Target, the putative mRNA interferase YoeB from Mucilaginibacter: MEVIYRIIFYKEAQKDIEHWQKSGNKQAIKKISDIVEALQRNPYSKSPGDPEKLKYTDGYSRRIDRKNRITYEINDMAKEVIIFSMRGHYDDK

Starting binder, a nanobody numbered sequentially along its chain: EVQLVESGGGLVQAGGSLRLSCVASGIIRSLKFMAWYRQPPGNERDWVATIFIEDTFYADSVKGRFTVSRDNAKNTLYLQMNSLEPEDTATYYCWDFHSSIWGQGTLVTVSS

The two are predicted to dock like this:
């Protein structure tokens, strides 16, 4: 049996989902769904989206497209991934 | 290889309720990332509601009146529409984000 992480969308991430829906950018939404599914199965996986650990926060990011990333934190004790945002580029390098 | 078939549309008076169904068939990974859209006559398709894993999101115009749900055993997505208004008149479509597939649509007409 595989351990599955529960995904929690923080308030800004919920607004970002609504933004993507209204924008009609279906390629970005598909990429987001692929990333979130990967986070459910193994939030430490190395794909998709070129995961990076963020420098100035307790979190990670994965690339949606050239301009946008998903940012999230992992709670291993609770088996949860908290997604904070899905818009903008988090230049932490 | 995913096919989506909407049903349950029809004519209803304002204040009434309808429940739409979207049955998925073919080889399906999951019904985790799906949405309802609607196209009012002469207008573009507008987002209505989304199910994203276990969370649901709604357009402001339908929040509190519409509820999306899923029955995985039947491979079916539902849209419960309550307190319908004439402005809800549209062809309603379901959408699967992984396969990028639309259904054929089901017409809802709300009379005043």
């Amino acid at each position: 049996m595989e351990v599955i992480y529960r995904i929690i969308f923080y308030k800004e991430a919920q607004k970002d989902i609504e933004h993507w829906q209204k924008s009609g950018n279906k390629q970005a939404i598909k990429k987001i769904s692929d990333i979130v599914e990967a986070l459910q199965r193994n939030p430490y996986s190395k794909s998709p989206g070129d995961p990076e650990k963020l420098k100035y926060t307790d979190g990670y990011s994965r690339r949606i497209d050239r301009k946008n990333r998903i940012t999230y934190e992992i709670n291993d004790m609770a088996k949860e991934v908290i997604i904070f945002s899905m818009r903008g580029h988090y230049d932490d390098k | 290889e995913v096919q989506l078939v909407e049903s349950g549309g029809g004519l209803v008076q304002a204040g009434g309720s309808l429940r739409l169904s979207c049955v998925a068939s073919g080889i399906i990974r999951s019904l985790k990332f799906m949405a309802w859209y609607r196209q009012p006559p002469g207008n573009e398709r507008d987002w209505v509601a989304t199910i994203f894993i276990e969370d649901t999101f709604y357009a402001d115009s339908v929040k509190g009146r519409f509820t999306v749900s899923r029955d995985n055993a039947k491979n079916t997505l539902y849209l419960q529409m309550n307190s319908l208004e004439p402005e809800d008149t549209a062809t309603y479509y379901c959408w699967d984000f992984h396969s990028s597939i639309w259904g054929q649509g089901t017409l809802v007409t709300v009379s005043s």

The target site combines helical residues from Q14 to R41 with strand residues R6, I7 and F9. The binder's CDR2 covers a nonpolar patch around target F9, CDR1 faces target E37, Q40 and R41, and CDR3 and the framework lie along target E18 to D34. Every structure and binding effect here is computed, not measured.

## Design 1: K32D/F97Q

In CDR1, K32 forms a salt bridge with target E37 and a hydrogen bond with Q40, but sits near the like-charged R41. In CDR3, F97 rests on target Q21 and I29. The predicted change in binding is a large increase, making this the reference.

D32 keeps the bond to target Q40, while Q97 keeps target I29 and hydrogen-bonds to Q21. Relieved repulsion and the new bond may both help.

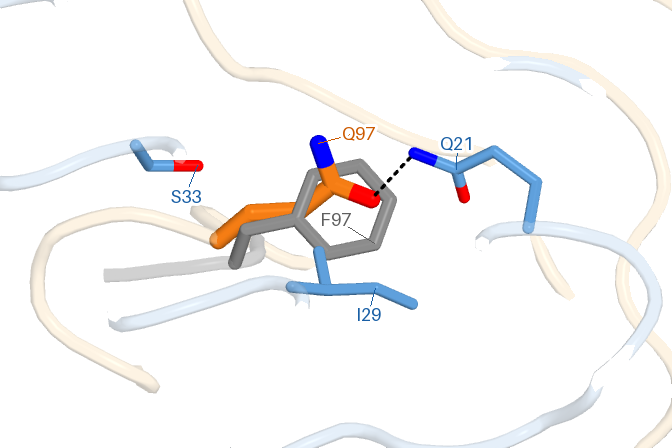
F97Q with target Q21, I29 and S33; close-ups show old side chains gray, new ones orange and target residues blue. Throughout, dashed lines are the polar contacts of just the one model drawn; the text follows the consensus of the predictions, so the two can differ.

## Design 2: F57L/H98N

F57 in CDR2 lies against target Q14, I17 and E18, and H98 in CDR3 hydrogen-bonds to target K30, D34 and E37. With these swaps, predicted binding suffers badly. No reliable pose emerges, and either lost ring could be responsible.

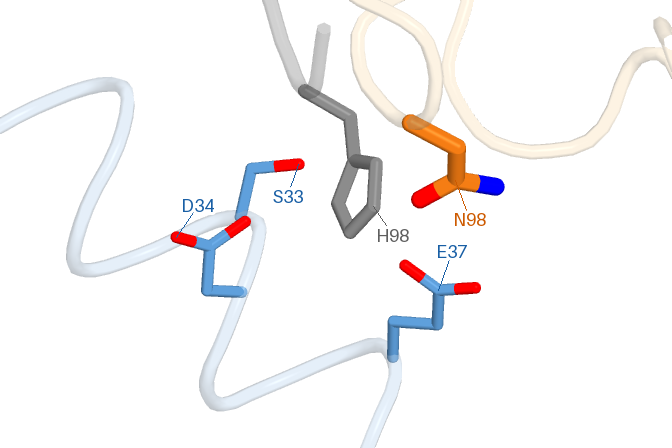
H98N with target S33, D34 and E37.

## Design 3: T50K/F57M

T50 in CDR2 hydrogen-bonds to target Q21, beside the helix surface that binder F57 covers. The modelled interaction with this variant is much weaker, with no dependable placement. Lysine may crowd target Q21, or flexible methionine may replace a flat ring poorly.

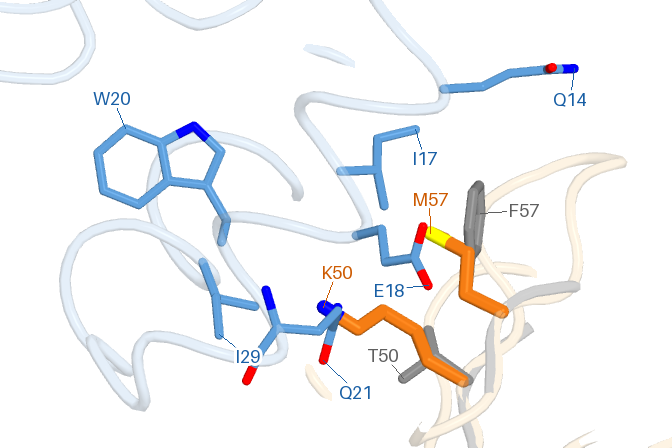
T50K/F57M laid onto the reference pose, with target Q14, I17, E18, W20, Q21 and I29.

## Design 4: F57N/Q97L

F57 covers target Q14, I17 and E18, while binder Q97 bonds to target Q21 and touches I29. The computed effect is a large decrease in binding, and the pose is uncertain. Asparagine offers little nonpolar surface and leucine's side chain cannot hydrogen-bond, so either could matter.

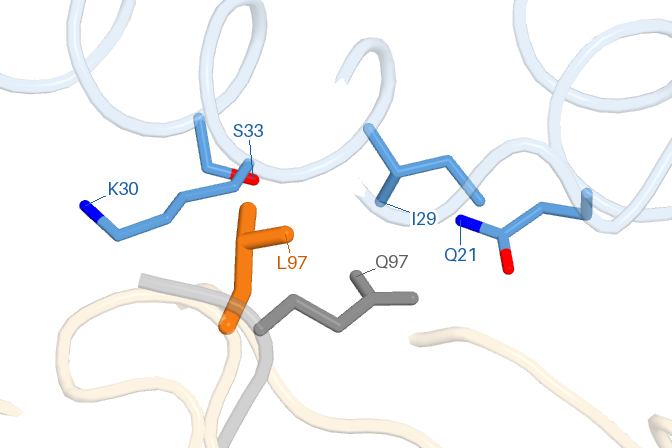
Q97L laid onto the reference pose, with target Q21, I29, K30 and S33.

## Design 5: T50S/S100P

T50 bonds to target Q21, and S100 in CDR3 grazes target K30. Predicted binding is essentially unaffected, and the reference stays. S50 keeps the bond, suggesting that a small hydroxyl side chain suffices. P100 settles against target K30, while binder F52 loses target S33 and V36.

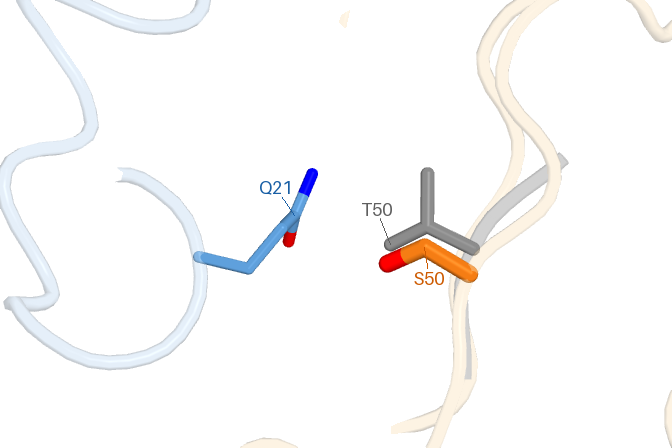
T50S with target Q21.

## Design 6: I53A

I53 in CDR2 contacts target I7, F9, V36 and Q40. The modelled interaction benefits, and this becomes the reference.

A53 retains only target I7 and F9. Framework Y37 gains a hydrogen bond to the target Q21 backbone, while binder W47 loses its bond to Q21 and binder D60 its salt bridge to target K22. The contacts do not clearly explain the gain, though less bulk may let the binder seat better.

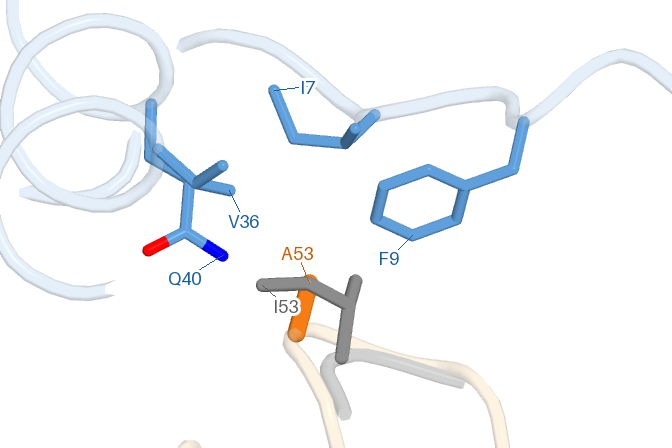
I53A with target I7, F9, V36 and Q40.

## Design 7: R29K/A53I

R29 in CDR1 forms a salt bridge with target E37, near R41, and binder A53 touches target I7 and F9. The predicted result is a decrease in binding.

K29 finds no steady partner despite its charge, and I53 regains target V36 and Q40. Undoing I53A could explain the decline alone, leaving lysine's cost unclear.

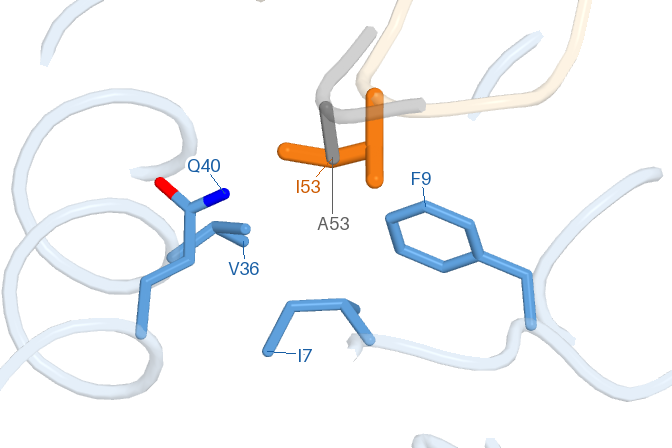
A53I with target I7, F9, V36 and Q40.

## Design 8: R29H/S100Y

R29 pairs with target E37, and binder S100 just reaches target K26. Here, computed binding suffers. H29 keeps a hydrogen bond to target E37, and Y100 spreads over target K26, Q27 and K30. The lost salt bridge may outweigh that added surface, or tyrosine may itself fit poorly.

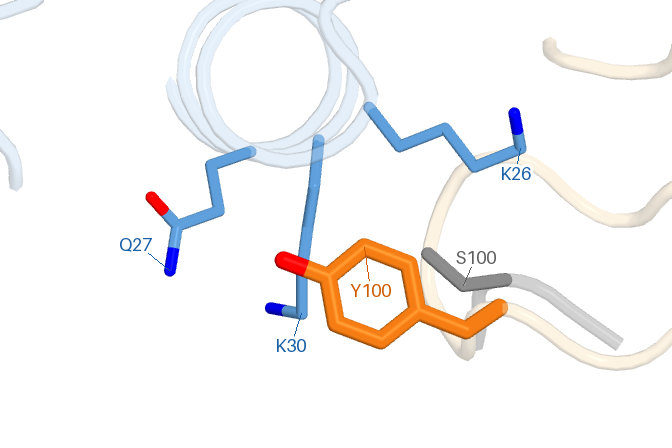
S100Y with target K26, Q27 and K30.

## Design 9: F52H

F52 in CDR2 nestles among target F9, I17, I32, S33 and V36. The modelled interaction suffers heavily, and no convincing pose remains. Histidine's polar ring is probably costly to bury in so hydrophobic a pocket.

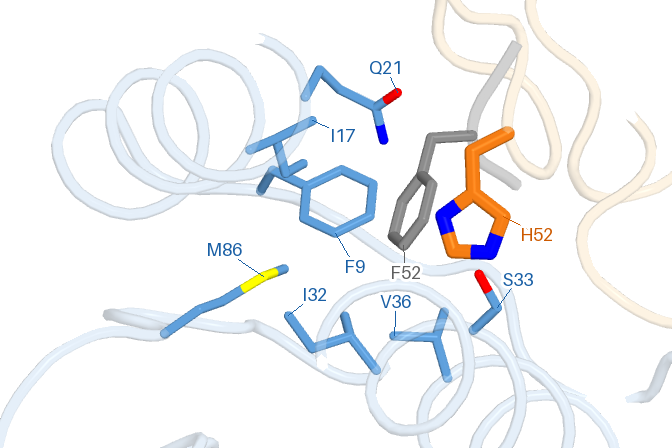
F52H laid onto the reference pose, with target F9, I17, Q21, I32, S33, V36 and M86.

## Design 10: D55N/Y58R

In CDR2, D55 leans on target F9 and Y58 brushes target E18. There is little predicted change in binding, and neither swap is kept. N55 still meets target F9, suggesting the charge is dispensable. R58 only skims target E18, forming no salt bridge.

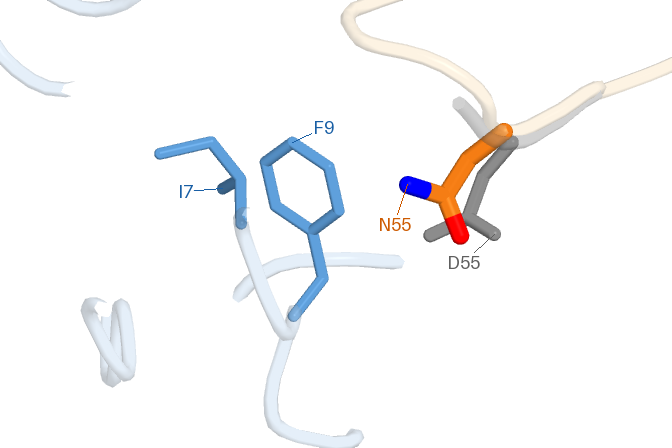
D55N with target I7 and F9.

## Design 11: F52I

F52 fills the pocket lined by target F9, I17, I32, S33 and V36. Computed binding holds about level, and the reference stays. I52 reaches only target F9 and I17; binder H98 gains a bond to target S33, and binder Q97 loses one to target Q21. Compared with histidine, this suggests that nonpolar character matters more than a ring.

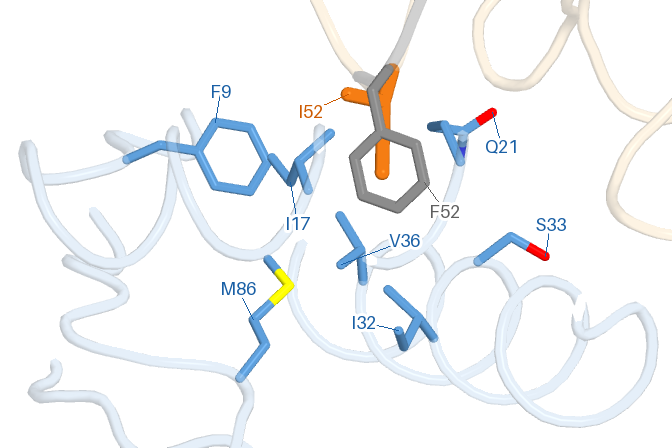
F52I with target F9, I17, Q21, I32, S33, V36 and M86.

## Design 12: F33S

F33 in CDR1 covers target S33, V36, E37 and Q40. The modelled interaction is largely unaffected, and the swap is not kept. The new serine hydrogen-bonds to target S33, which may offset the lost packing.

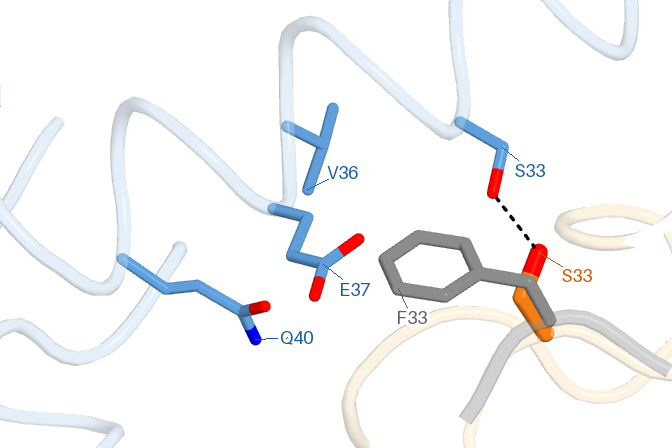
F33S with target S33, V36, E37 and Q40.

## Design 13: D55S/F57W

D55 touches target F9, and binder F57 spans target Q14, I17 and E18. The predicted change is a large decrease in binding. S55 still meets target F9, while W57 keeps target Q14 and I17 but loses E18. The larger ring may fit poorly, though this small contact change hardly explains the drop and serine may contribute.

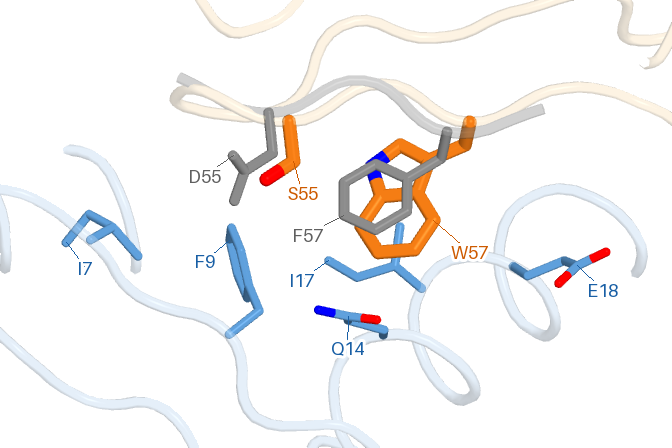
D55S/F57W with target I7, F9, Q14, I17 and E18.

## Design 14: Y58H/S100T

Y58 and S100 make only glancing contact, with target E18 and K26 respectively. With this pair, predicted binding improves, giving a new reference.

H58 remains marginal, T100 rests against target K30, and binder D32 regains its bond to target Q40. Threonine's methyl group may suit the lysine's nonpolar stem, but neither swap is tested alone.

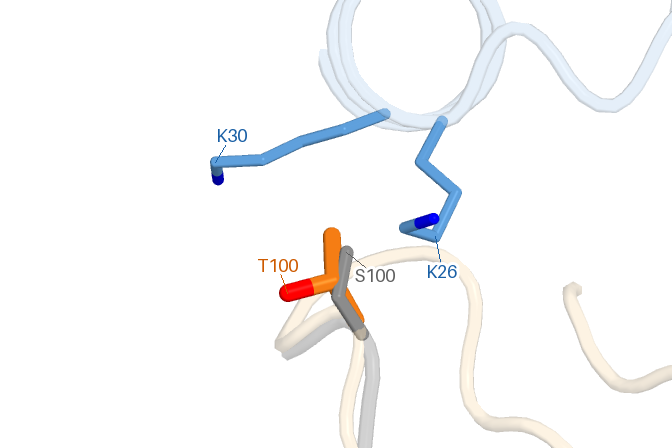
S100T with target K26 and K30.

## Design 15: F52D/A53D

F52 occupies the target's hydrophobic pocket, and binder A53 adjoins target I7 and F9. The modelled interaction deteriorates sharply, leaving no trustworthy pose. Two neighboring carboxylates would probably give up water here without finding compensating charges.

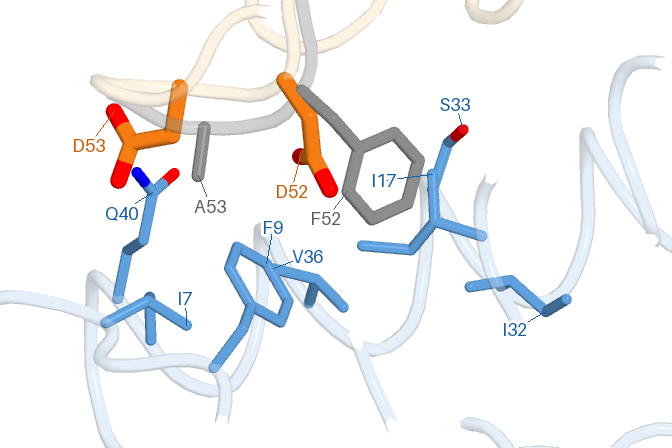
F52D/A53D laid onto the reference pose, with target I7, F9, I17, I32, S33, V36 and Q40.

## Design 16: R29S

R29 lies against target E37 and forms a salt bridge with it, close to R41. The computed effect is a large decrease in binding.

S29 has no lasting contact, binder F33 slips off target V36 and E37, and binder F52 loses target S33. This single swap suggests that arginine anchors the loop, outweighing any repulsion from target R41.

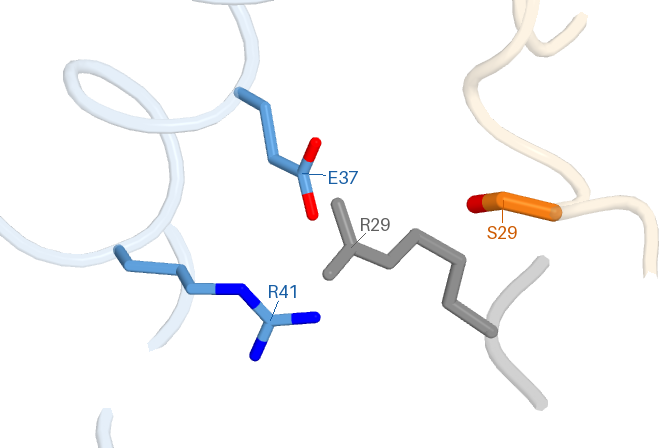
R29S with target E37 and R41.

## Design 17: R29I/D32N

R29 pairs with target E37, and binder D32 bonds to target Q40. Predicted binding suffers severely, and the pose is unresolved. Isoleucine cannot form the salt bridge, which is probably explanation enough, so asparagine's effect is unknown.

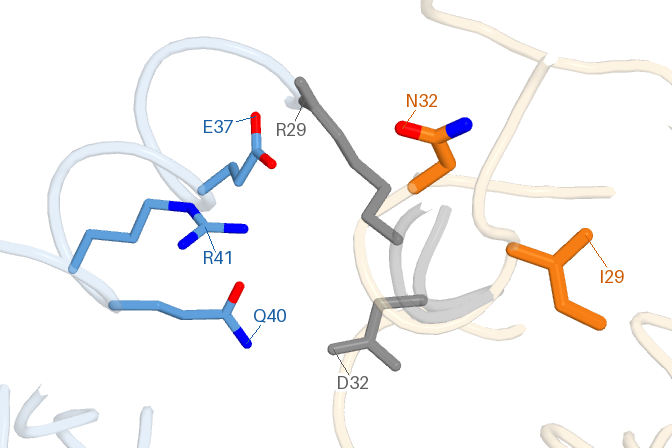
R29I/D32N laid onto the reference pose, with target E37, Q40 and R41.

## Design 18: F33P/F57L

F33 covers target S33, V36, E37 and Q40, and binder F57 covers target Q14, I17 and E18. The modelled interaction is far weaker, with no reliable placement. Proline may distort CDR1, but every design replacing F57 fares very poorly, always alongside another swap.

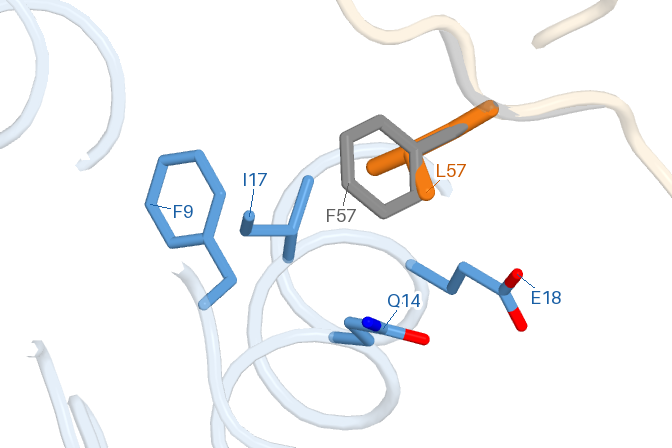
F57L laid onto the reference pose, with target F9, Q14, I17 and E18.

## Design 19: T50Y

T50 sits against target Q21 and hydrogen-bonds to it. The predicted change is a large decrease in binding, without a credible pose. Since serine appears tolerated and lysine does not, the likely limit is space.

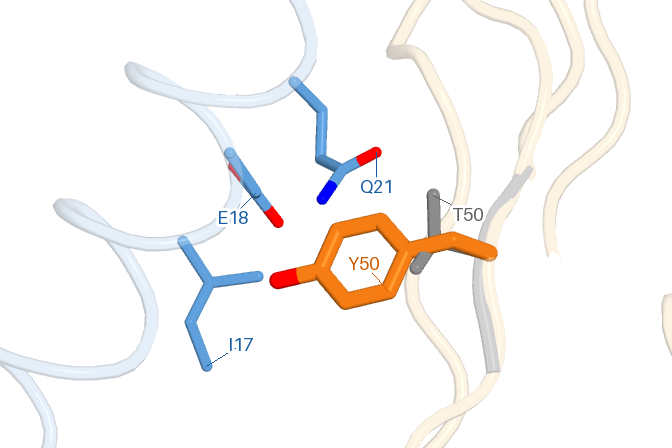
T50Y laid onto the reference pose, with target I17, E18 and Q21.

## The final design and the target's preferences

The best is design 14, carrying K32D/I53A/Y58H/F97Q/S100T. Its modelled interface is confident, and it is predicted to bind far better than the start.

Final sequence: EVQLVESGGGLVQAGGSLRLSCVASGIIRSLDFMAWYRQPPGNERDWVATIFAEDTFHADSVKGRFTVSRDNAKNTLYLQMNSLEPEDTATYYCWDQHSTIWGQGTLVTVSS

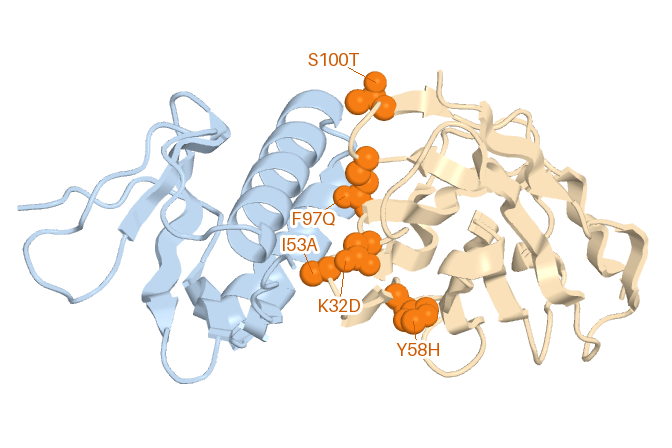
The final complex, with the target pale blue, the binder pale orange and side chains differing from the start as orange spheres.

The predictions favor a hydrophobic binder residue at 52, phenylalanine or isoleucine, against target F9 and I17, with a small alanine at 53. They favor arginine at binder 29 to pair with target E37, and threonine or serine at binder 50 to bond with target Q21. Phenylalanine at binder 57, over target Q14, I17 and E18, also appears important, although it is never swapped alone.

Binder D32 with Q97, and H58 with T100, are favored as pairs. Binder H98 contacts target K30, S33, D34 and E37, and is prudent to retain. Binder positions 33, 55 and 58 allow some variation.

The predictions argue against polar or charged groups at binder 52, bulk at 50, and loss of the salt bridge at 29. Extra contact surface alone is a poor guide to predicted binding at this site.